The starting design is a 64-residue helical minibinder set against the ribonuclease VapC from Microbacteriaceae.

Target sequence: MGVIYLDSCVVIHAVEDDGPIGQGMRQRLADLGDEQAAISSLVKLECLVGPLRSGDLALADHYRRAFEQFALVEVGDAQYIRAAELRARHGIKTPDALHLAAAQGAGCRQLWTADSRLAAVSHGLAVDLLQAAEKTPDDRL

Starting design: MSEAARRNRIARLIFLIWDLARRLAKAKSPEERDAIIEEMRKLAKDNPELRELVEEILEAARRQ

Folding the sequences together gives this model.
């Protein structure tokens, strides 16, 4: 049974996007089967900033209920040091480096994101869920 | 069903309930509003884990 780390953009789309992108993210979560979805406290932070800034306490409460369904992976000192190495090597922003370090430190099978740049530097760990939907055997129209 | 699969299913239903809550807040007629409420009550009946969440949303909607 594997662990799938969800970065903040995936959770935000799944909760707040009522269009095709949000529907797709929710379907991918439904299709996990026996794999464990996981987040970190950084995901919680990033998801809650918007609702708290706007005073949308109902949305903030809804996020907290969703977080209860996910495993929580650690972002401790080791992850911060690893994130510094990732930033030095790839020039990615601190939040992205911490997401990647958290997923690596927890031994996650995949990190799900909507960010193709994060996917590109991750050596196969991070999967851009938006790009995965564009490839078909028939070519595009 | 494994514990992970159960949690994943509940997470999907939590997202669906939030979508219904947004639609309830935007409903333009009593008929549309009642239909959304009925759908939420059915979800709570079929999924006891979600009953408190649904009750809180419906209570908040009545206070408007």
């Amino acid at each position: 049974m594997g662990v799938i780390y969800l970065d903040s953009c995936v959770v935000i789309h799944a909760v707040e996007d009522d269009g095709p992108i949000g529907q797709g993210m929710r379907q991918r979560l439904a299709d996990l089967g026996d794999e464990q979805a996981a987040i970190s406290s950084l995901v919680k932070l990033e998801c809650l900033v918007g609702p708290l800034r706007s005073g949308d306490l109902a949305l903030a409460d809804h996020y907290r209920r969703a977080f209860e369904q996910f495993a929580l992976v650690e972002v401790g000192d080791a992850q911060y040091i690893r994130a510094a190495e990732l930033r030095a090597r790839h020039g990615i922003k601190t939040p992205d480096a911490l997401h990647l370090a958290a997923a690596q430190g927890a031994g996650c099978r995949q990190l799900w994101t909507a960010d193709s740049r994060l996917a590109a530097v991750s050596h196969g760990l991070a999967v851009d869920l938006l790009q995965a939907a564009e490839k078909t055997p028939d070519d595009r129209l | 069903m494994s514990e992970a699969a159960r949690r994943n299913r509940i997470a999907r239903l939590i997202f669906l309930i939030w979508d219904l809550a947004r639609r309830l807040a935007k409903a333009k007629s009593p008929e549309e509003r009642d239909a959304i409420i009925e759908e939420m009550r059915k979800l709570a009946k079929d999924n006891p884990e979600l009953r408190e969440l649904v009750e809180e949303i419906l209570e908040a909607a009545r206070r408007q």

Binder helix 1 makes most of the interface, lying across a largely nonpolar patch formed by target A14, V15, L29, A66 and F70. Its N-terminal end reaches the target loop around G33–E35, while binder helix 3 meets target H62 and R65. All structures here are modeled, so every effect on binding is a prediction. Each mutant alters the binder and is compared with the parent, the best design up to that point.

The first mutant is F15V+R22F. Binder F15 fills the nonpolar patch, and R22 hydrogen-bonds to the backbone of target V15. The mutant ranks far lower and has no reliable pose. Shrinking a central side chain while removing a hydrogen bond may leave this parent too little support.

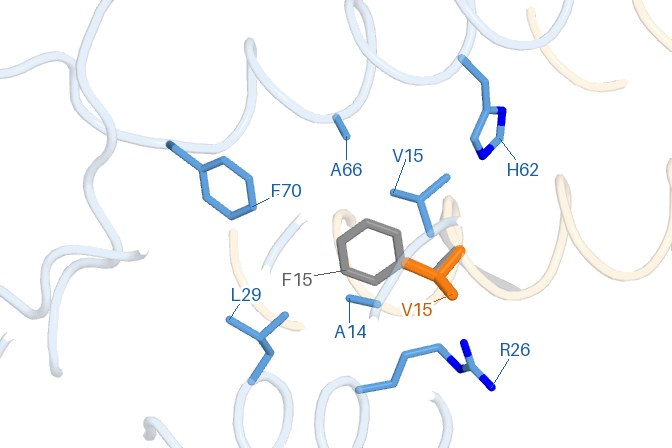
F15V is overlaid on the parent's pose near target A14, L29 and F70, with the old side chain gray, the new one orange and target residues blue. Here and below, any dashes link polar atoms that lie close in one sampled model; the text goes by what most predictions agree on, which may be fewer bonds.

S2Y+I10V alters a hydrogen-bond partner of target D34 and a side chain resting against target Q69. Predicted binding is weaker, and the model cannot place the binder with confidence. Valine's shorter reach and lower helix propensity may contribute, as may the bulk of tyrosine.

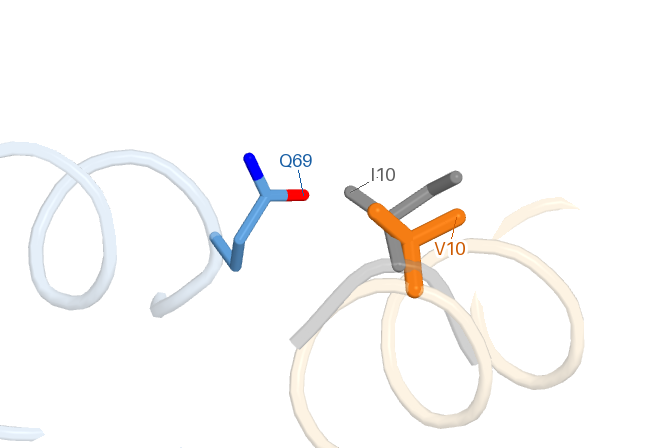
I10V is shown beside target Q69.

In W18I+L53M, the original tryptophan contacts target V15, A58, L59 and H62, and the leucine contacts target H62 and R65. The rank is essentially unchanged, and the parent stays. Binder I18 keeps only target H62, M53 keeps only target R65, and I14 loses its hold on that histidine. The contacts do not explain why these losses cost so little.

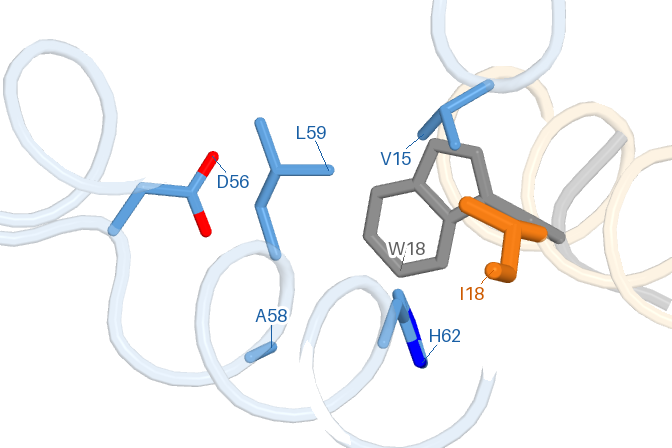
W18I is shown with target V15, A58, L59 and H62.

I10R+I14F replaces two isoleucines that touch target Q69. Binder I14 also meets target A66 and H62, with a backbone hydrogen bond to the latter. This mutant ranks lower, and its placement is uncertain. A rigid ring may fit poorly at position 14, or the new arginine may be repelled by target R65.

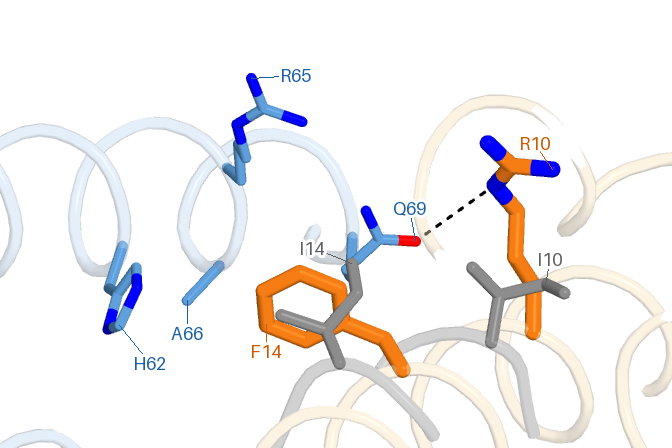
I10R and I14F are shown with target H62, R65, A66 and Q69.

R7E+R12E reverses two charges. Binder R7 hydrogen-bonds to target Q36 and touches Q69, while R12 lies against target A30. The pair is predicted to bind much more weakly, with no dependable pose. Glutamate lacks arginine's reach and hydrogen-bond donors, and may be unwelcome near target D34 and E35.

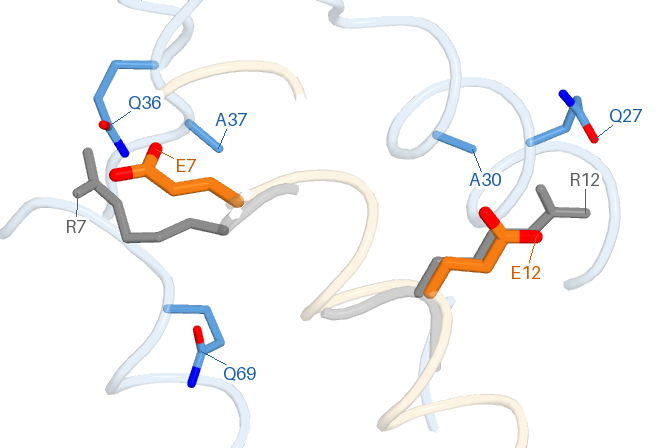
R7E and R12E are overlaid on the parent's pose near target A30, Q36 and Q69.

W18A+R22F removes the indole lying over target A58, L59 and H62, along with the hydrogen bond to target V15. The result ranks lower, and no convincing complex emerges. Alanine covers little surface and phenylalanine's side chain cannot donate the bond, so this end of helix 1 probably loses its grip.

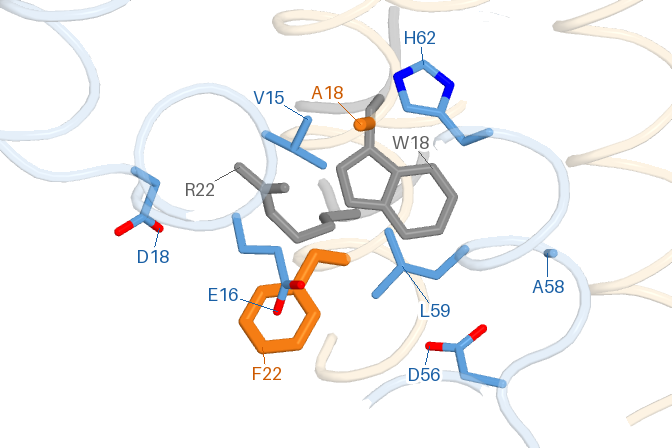
W18A and R22F are shown with target V15, D18, L59 and H62.

F15L+L53F changes the residue in the nonpolar patch and the one against target H62 and R65. Its rank is far lower, and the binding mode is unresolved. Both sites remain hydrophobic, which points to shape: leucine may underfill the patch in this parent, or phenylalanine may crowd position 53.

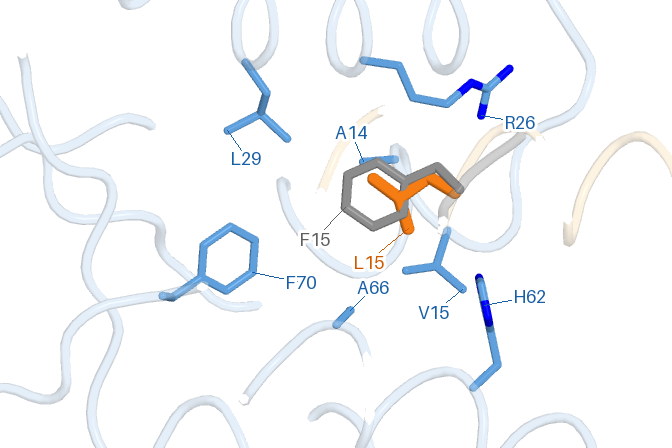
F15L is shown among target A14, V15, L29, A66 and F70.

A5E+N8S concerns the target loop. Binder A5 only grazes target G33 and D34, whereas N8 contacts target L32 and hydrogen-bonds to the backbone of G33 and E35. Binding is predicted to be much weaker, and the pose becomes unreliable. Serine is probably too short to bridge those backbone groups, and glutamate brings negative charge to an acidic loop.

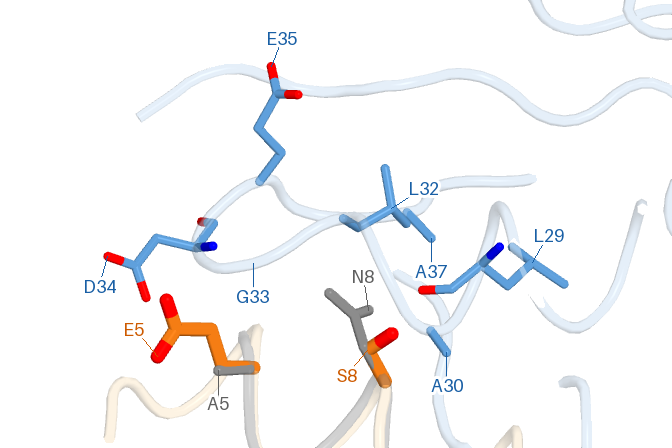
A5E and N8S are overlaid on the parent's pose beside target L32, G33, D34 and E35.

A11L+I14M changes an alanine facing target Q69 and F70 and the isoleucine against target H62, A66 and Q69. The mutant ranks far higher and becomes the parent. Binder L11 keeps the alanine's partners and adds target L29 and A66, while M14 shifts to target R65. Leucine plausibly fills nonpolar space that alanine leaves open, and flexible methionine may accommodate it, although their contributions cannot be separated.

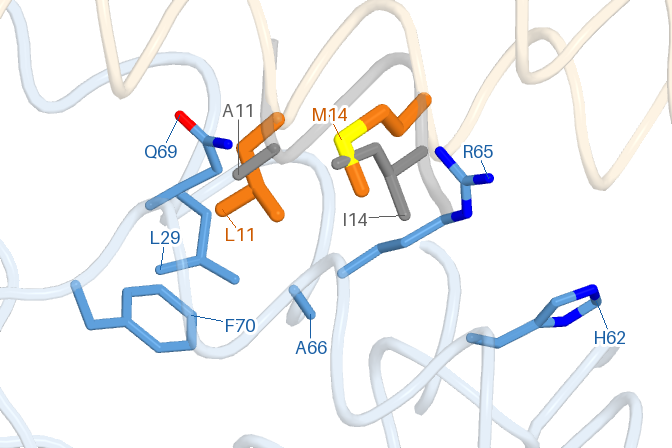
A11L and I14M are shown with target L29, R65, A66 and F70.

F15V+E56T is made on this new background, where binder F15 touches target A14, V15, R26 and L29. Binder E56 forms a salt bridge with target R65 but also sits near target D61. The mutant ranks higher, and both mutations are carried forward.

Binder V15 retains target A14, R26 and L29, while T56 only brushes target R65. Nearby, binder R12 gains target L29 and M14 gains target A66 and a backbone hydrogen bond to H62, although L11 gives up target L29 and A66. Threonine may help by relieving repulsion from target D61. Valine's different fate in the first mutant could reflect the larger L11 now beside it, or the retention of binder R22.

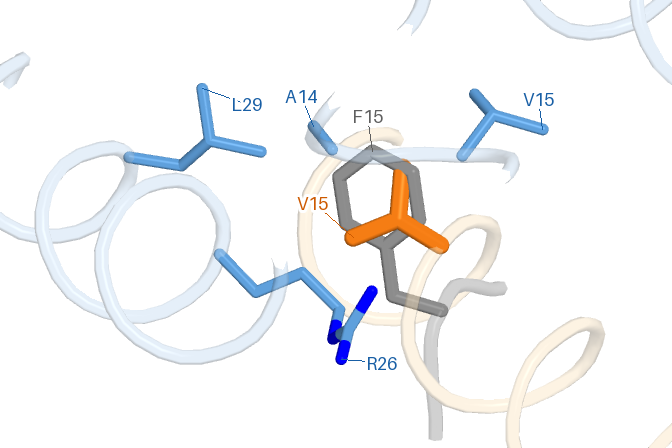
F15V is shown with target A14, V15, R26 and L29.

R7Q+E52A replaces an arginine resting on target Q69 and a glutamate in marginal contact with target R65. It ranks far lower. Binder Q7 hydrogen-bonds to the backbone of target A37 and Q69, and A52 touches target R65. However, binder A5, N8 and R12 lose contact with target D34, L32 and L29, respectively. The new bonds may come at the price of shifting helix 1.

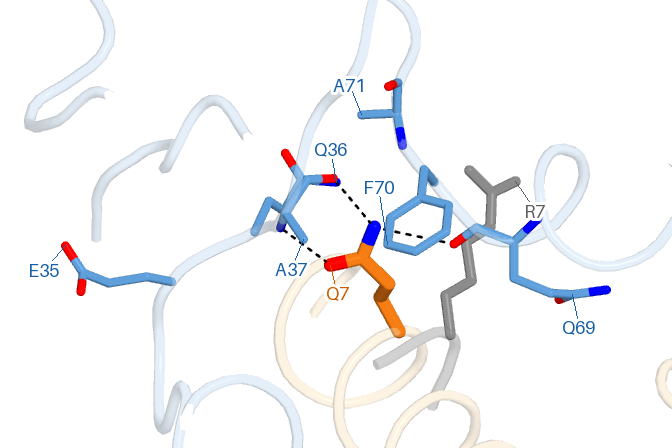
R7Q is shown with target Q36, A37 and Q69.

In R12K+L53M, the arginine initially spans target L29 and A30, and the leucine touches target H62. Much weaker binding is predicted. Binder K12 reaches only target A30. Binder M53 adds target R65, which also forms a salt bridge with binder E52, but M14 loses its hold on target H62. Helix 3 may be gaining contact at the expense of helix 1.

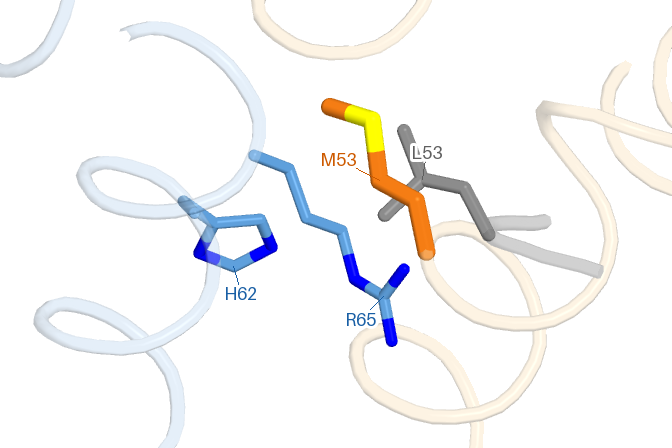
L53M is shown with target H62 and R65.

E49N+L53M pairs the same replacement of the leucine at target H62 with a change to a glutamate that has no consistent target partner. This also ranks far lower. Binder N49 makes a backbone hydrogen bond to target R65, and M53 and E52 engage that arginine again, while binder V15 loses target A14. Every L53M mutant loses the hydrogen bond from binder position 14 to target H62, suggesting that methionine disturbs this region, although the earlier one keeps its rank.

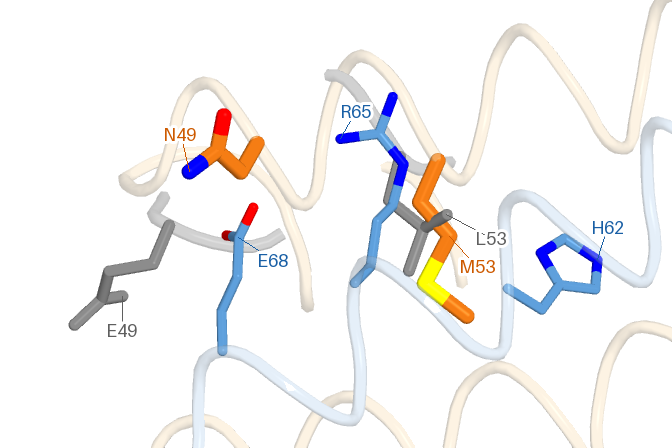
E49N and L53M are shown with target H62, R65 and E68.

I10D+R12E puts acids in place of the binder's contacts with target Q69, L29 and A30. The mutant falls far below the parent in rank and cannot be placed reliably. Carboxylates are likely poor substitutes for these packing surfaces, and aspartate may also destabilize the helix.

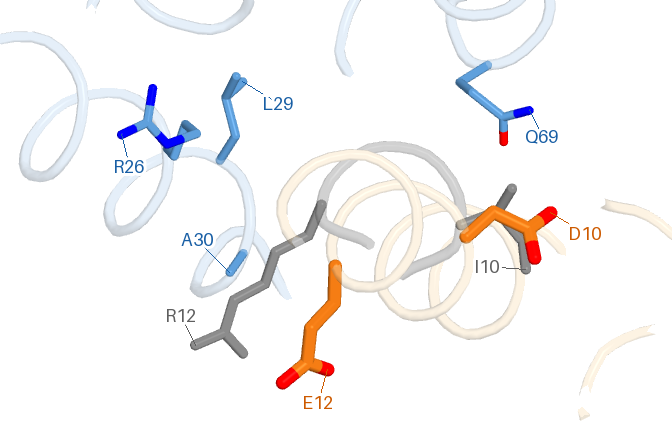
I10D and R12E are shown with target L29, A30 and Q69.

L11Q+R22Q introduces two amides. Binder L11 lies against target Q69 and F70, while R22 hydrogen-bonds to target V15 and sits by target D18 and R26. Predicted binding weakens sharply, with no trustworthy pose. A polar group facing target F70 is a plausible cause, as is the loss of arginine's reach.

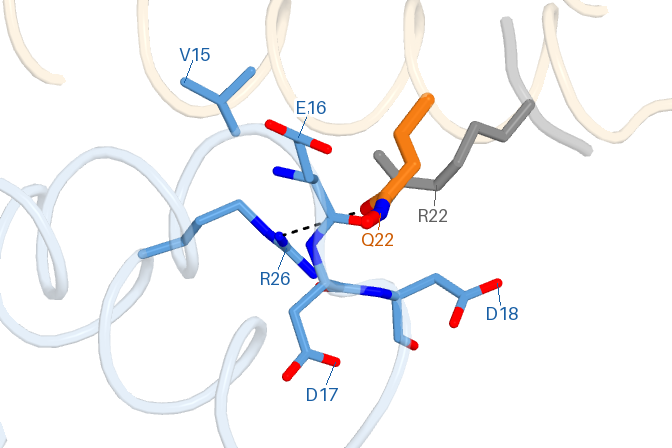
R22Q is shown with target V15, D18 and R26.

R12N+D19S changes the arginine over target L29 and A30 and an aspartate that forms a salt bridge with target R26. The mutant ranks lower. Binder N12 keeps only target A30, S19 makes slight contact with target D18, and binder V15 loses target A14 and L29. A new salt bridge between binder R22 and target D18 apparently does not compensate.

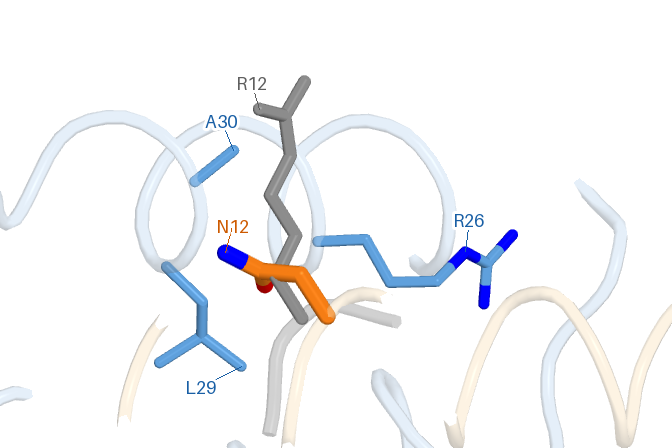
R12N is shown with target R26, L29 and A30.

I10Q+M14R replaces the isoleucine at target Q69 and the methionine against target H62, R65 and A66. It is predicted to bind much more weakly, and its orientation is uncertain. Arginine would place positive charge beside target R65, and both sites lose hydrophobic character.

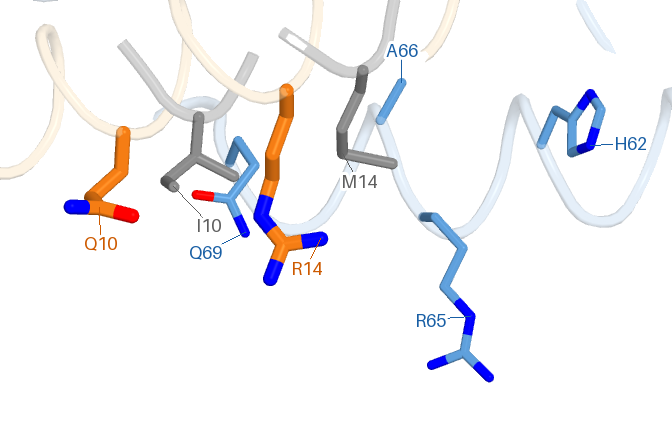
I10Q and M14R are shown with target H62, R65, A66 and Q69.

S2D+T56S alters residues that only skim target D34 and R65, respectively. The rank is far lower, and no well-defined complex forms in the model. Aspartate may be repelled by target D34, but such light contacts do not explain the size of the effect.

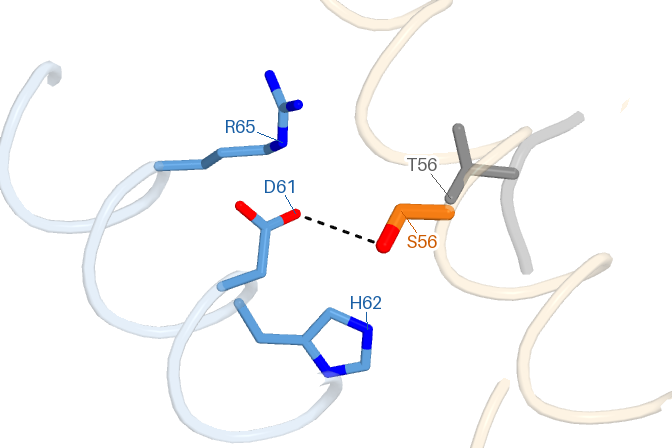
T56S is shown with target D61, H62 and R65.

The best design overall carries A11L+I14M+F15V+E56T. It ranks far higher than the start and has a confidently predicted interface.

Final design: MSEAARRNRILRLMVLIWDLARRLAKAKSPEERDAIIEEMRKLAKDNPELRELVETILEAARRQ

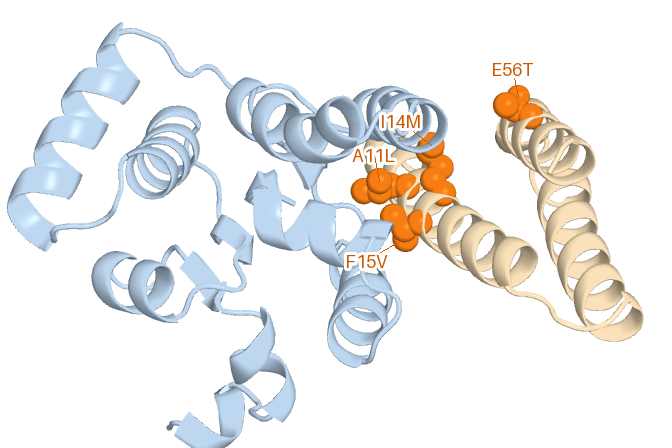
The final complex is shown with the target pale blue, the binder pale orange and the side chains that differ from the start as orange spheres.

The predictions favor a helix with a closely fitted hydrophobic face, though the paired mutations leave each position's preference an inference. On the binder, that means leucine at 11 against target F70, methionine at 14 against target H62, R65 and A66, and, in their company, valine at 15 against target A14 and L29. Isoleucine at 10 and leucine at 53 flank this core. Position 18 suits tryptophan, although isoleucine is tolerated in one pairing.

Around the core, the favored binder keeps N8 for hydrogen bonds to the target loop's backbone, with long arginine side chains at 7, 12 and 22. Binder D19 and K26 form salt bridges with target R26 and D18, respectively, and position 56 is neutral near target D61. The models disfavor polar or charged residues at binder positions 10, 11 and 14, acids near target D34 and E35, and added contacts to target R65 that come with looser packing of helix 1.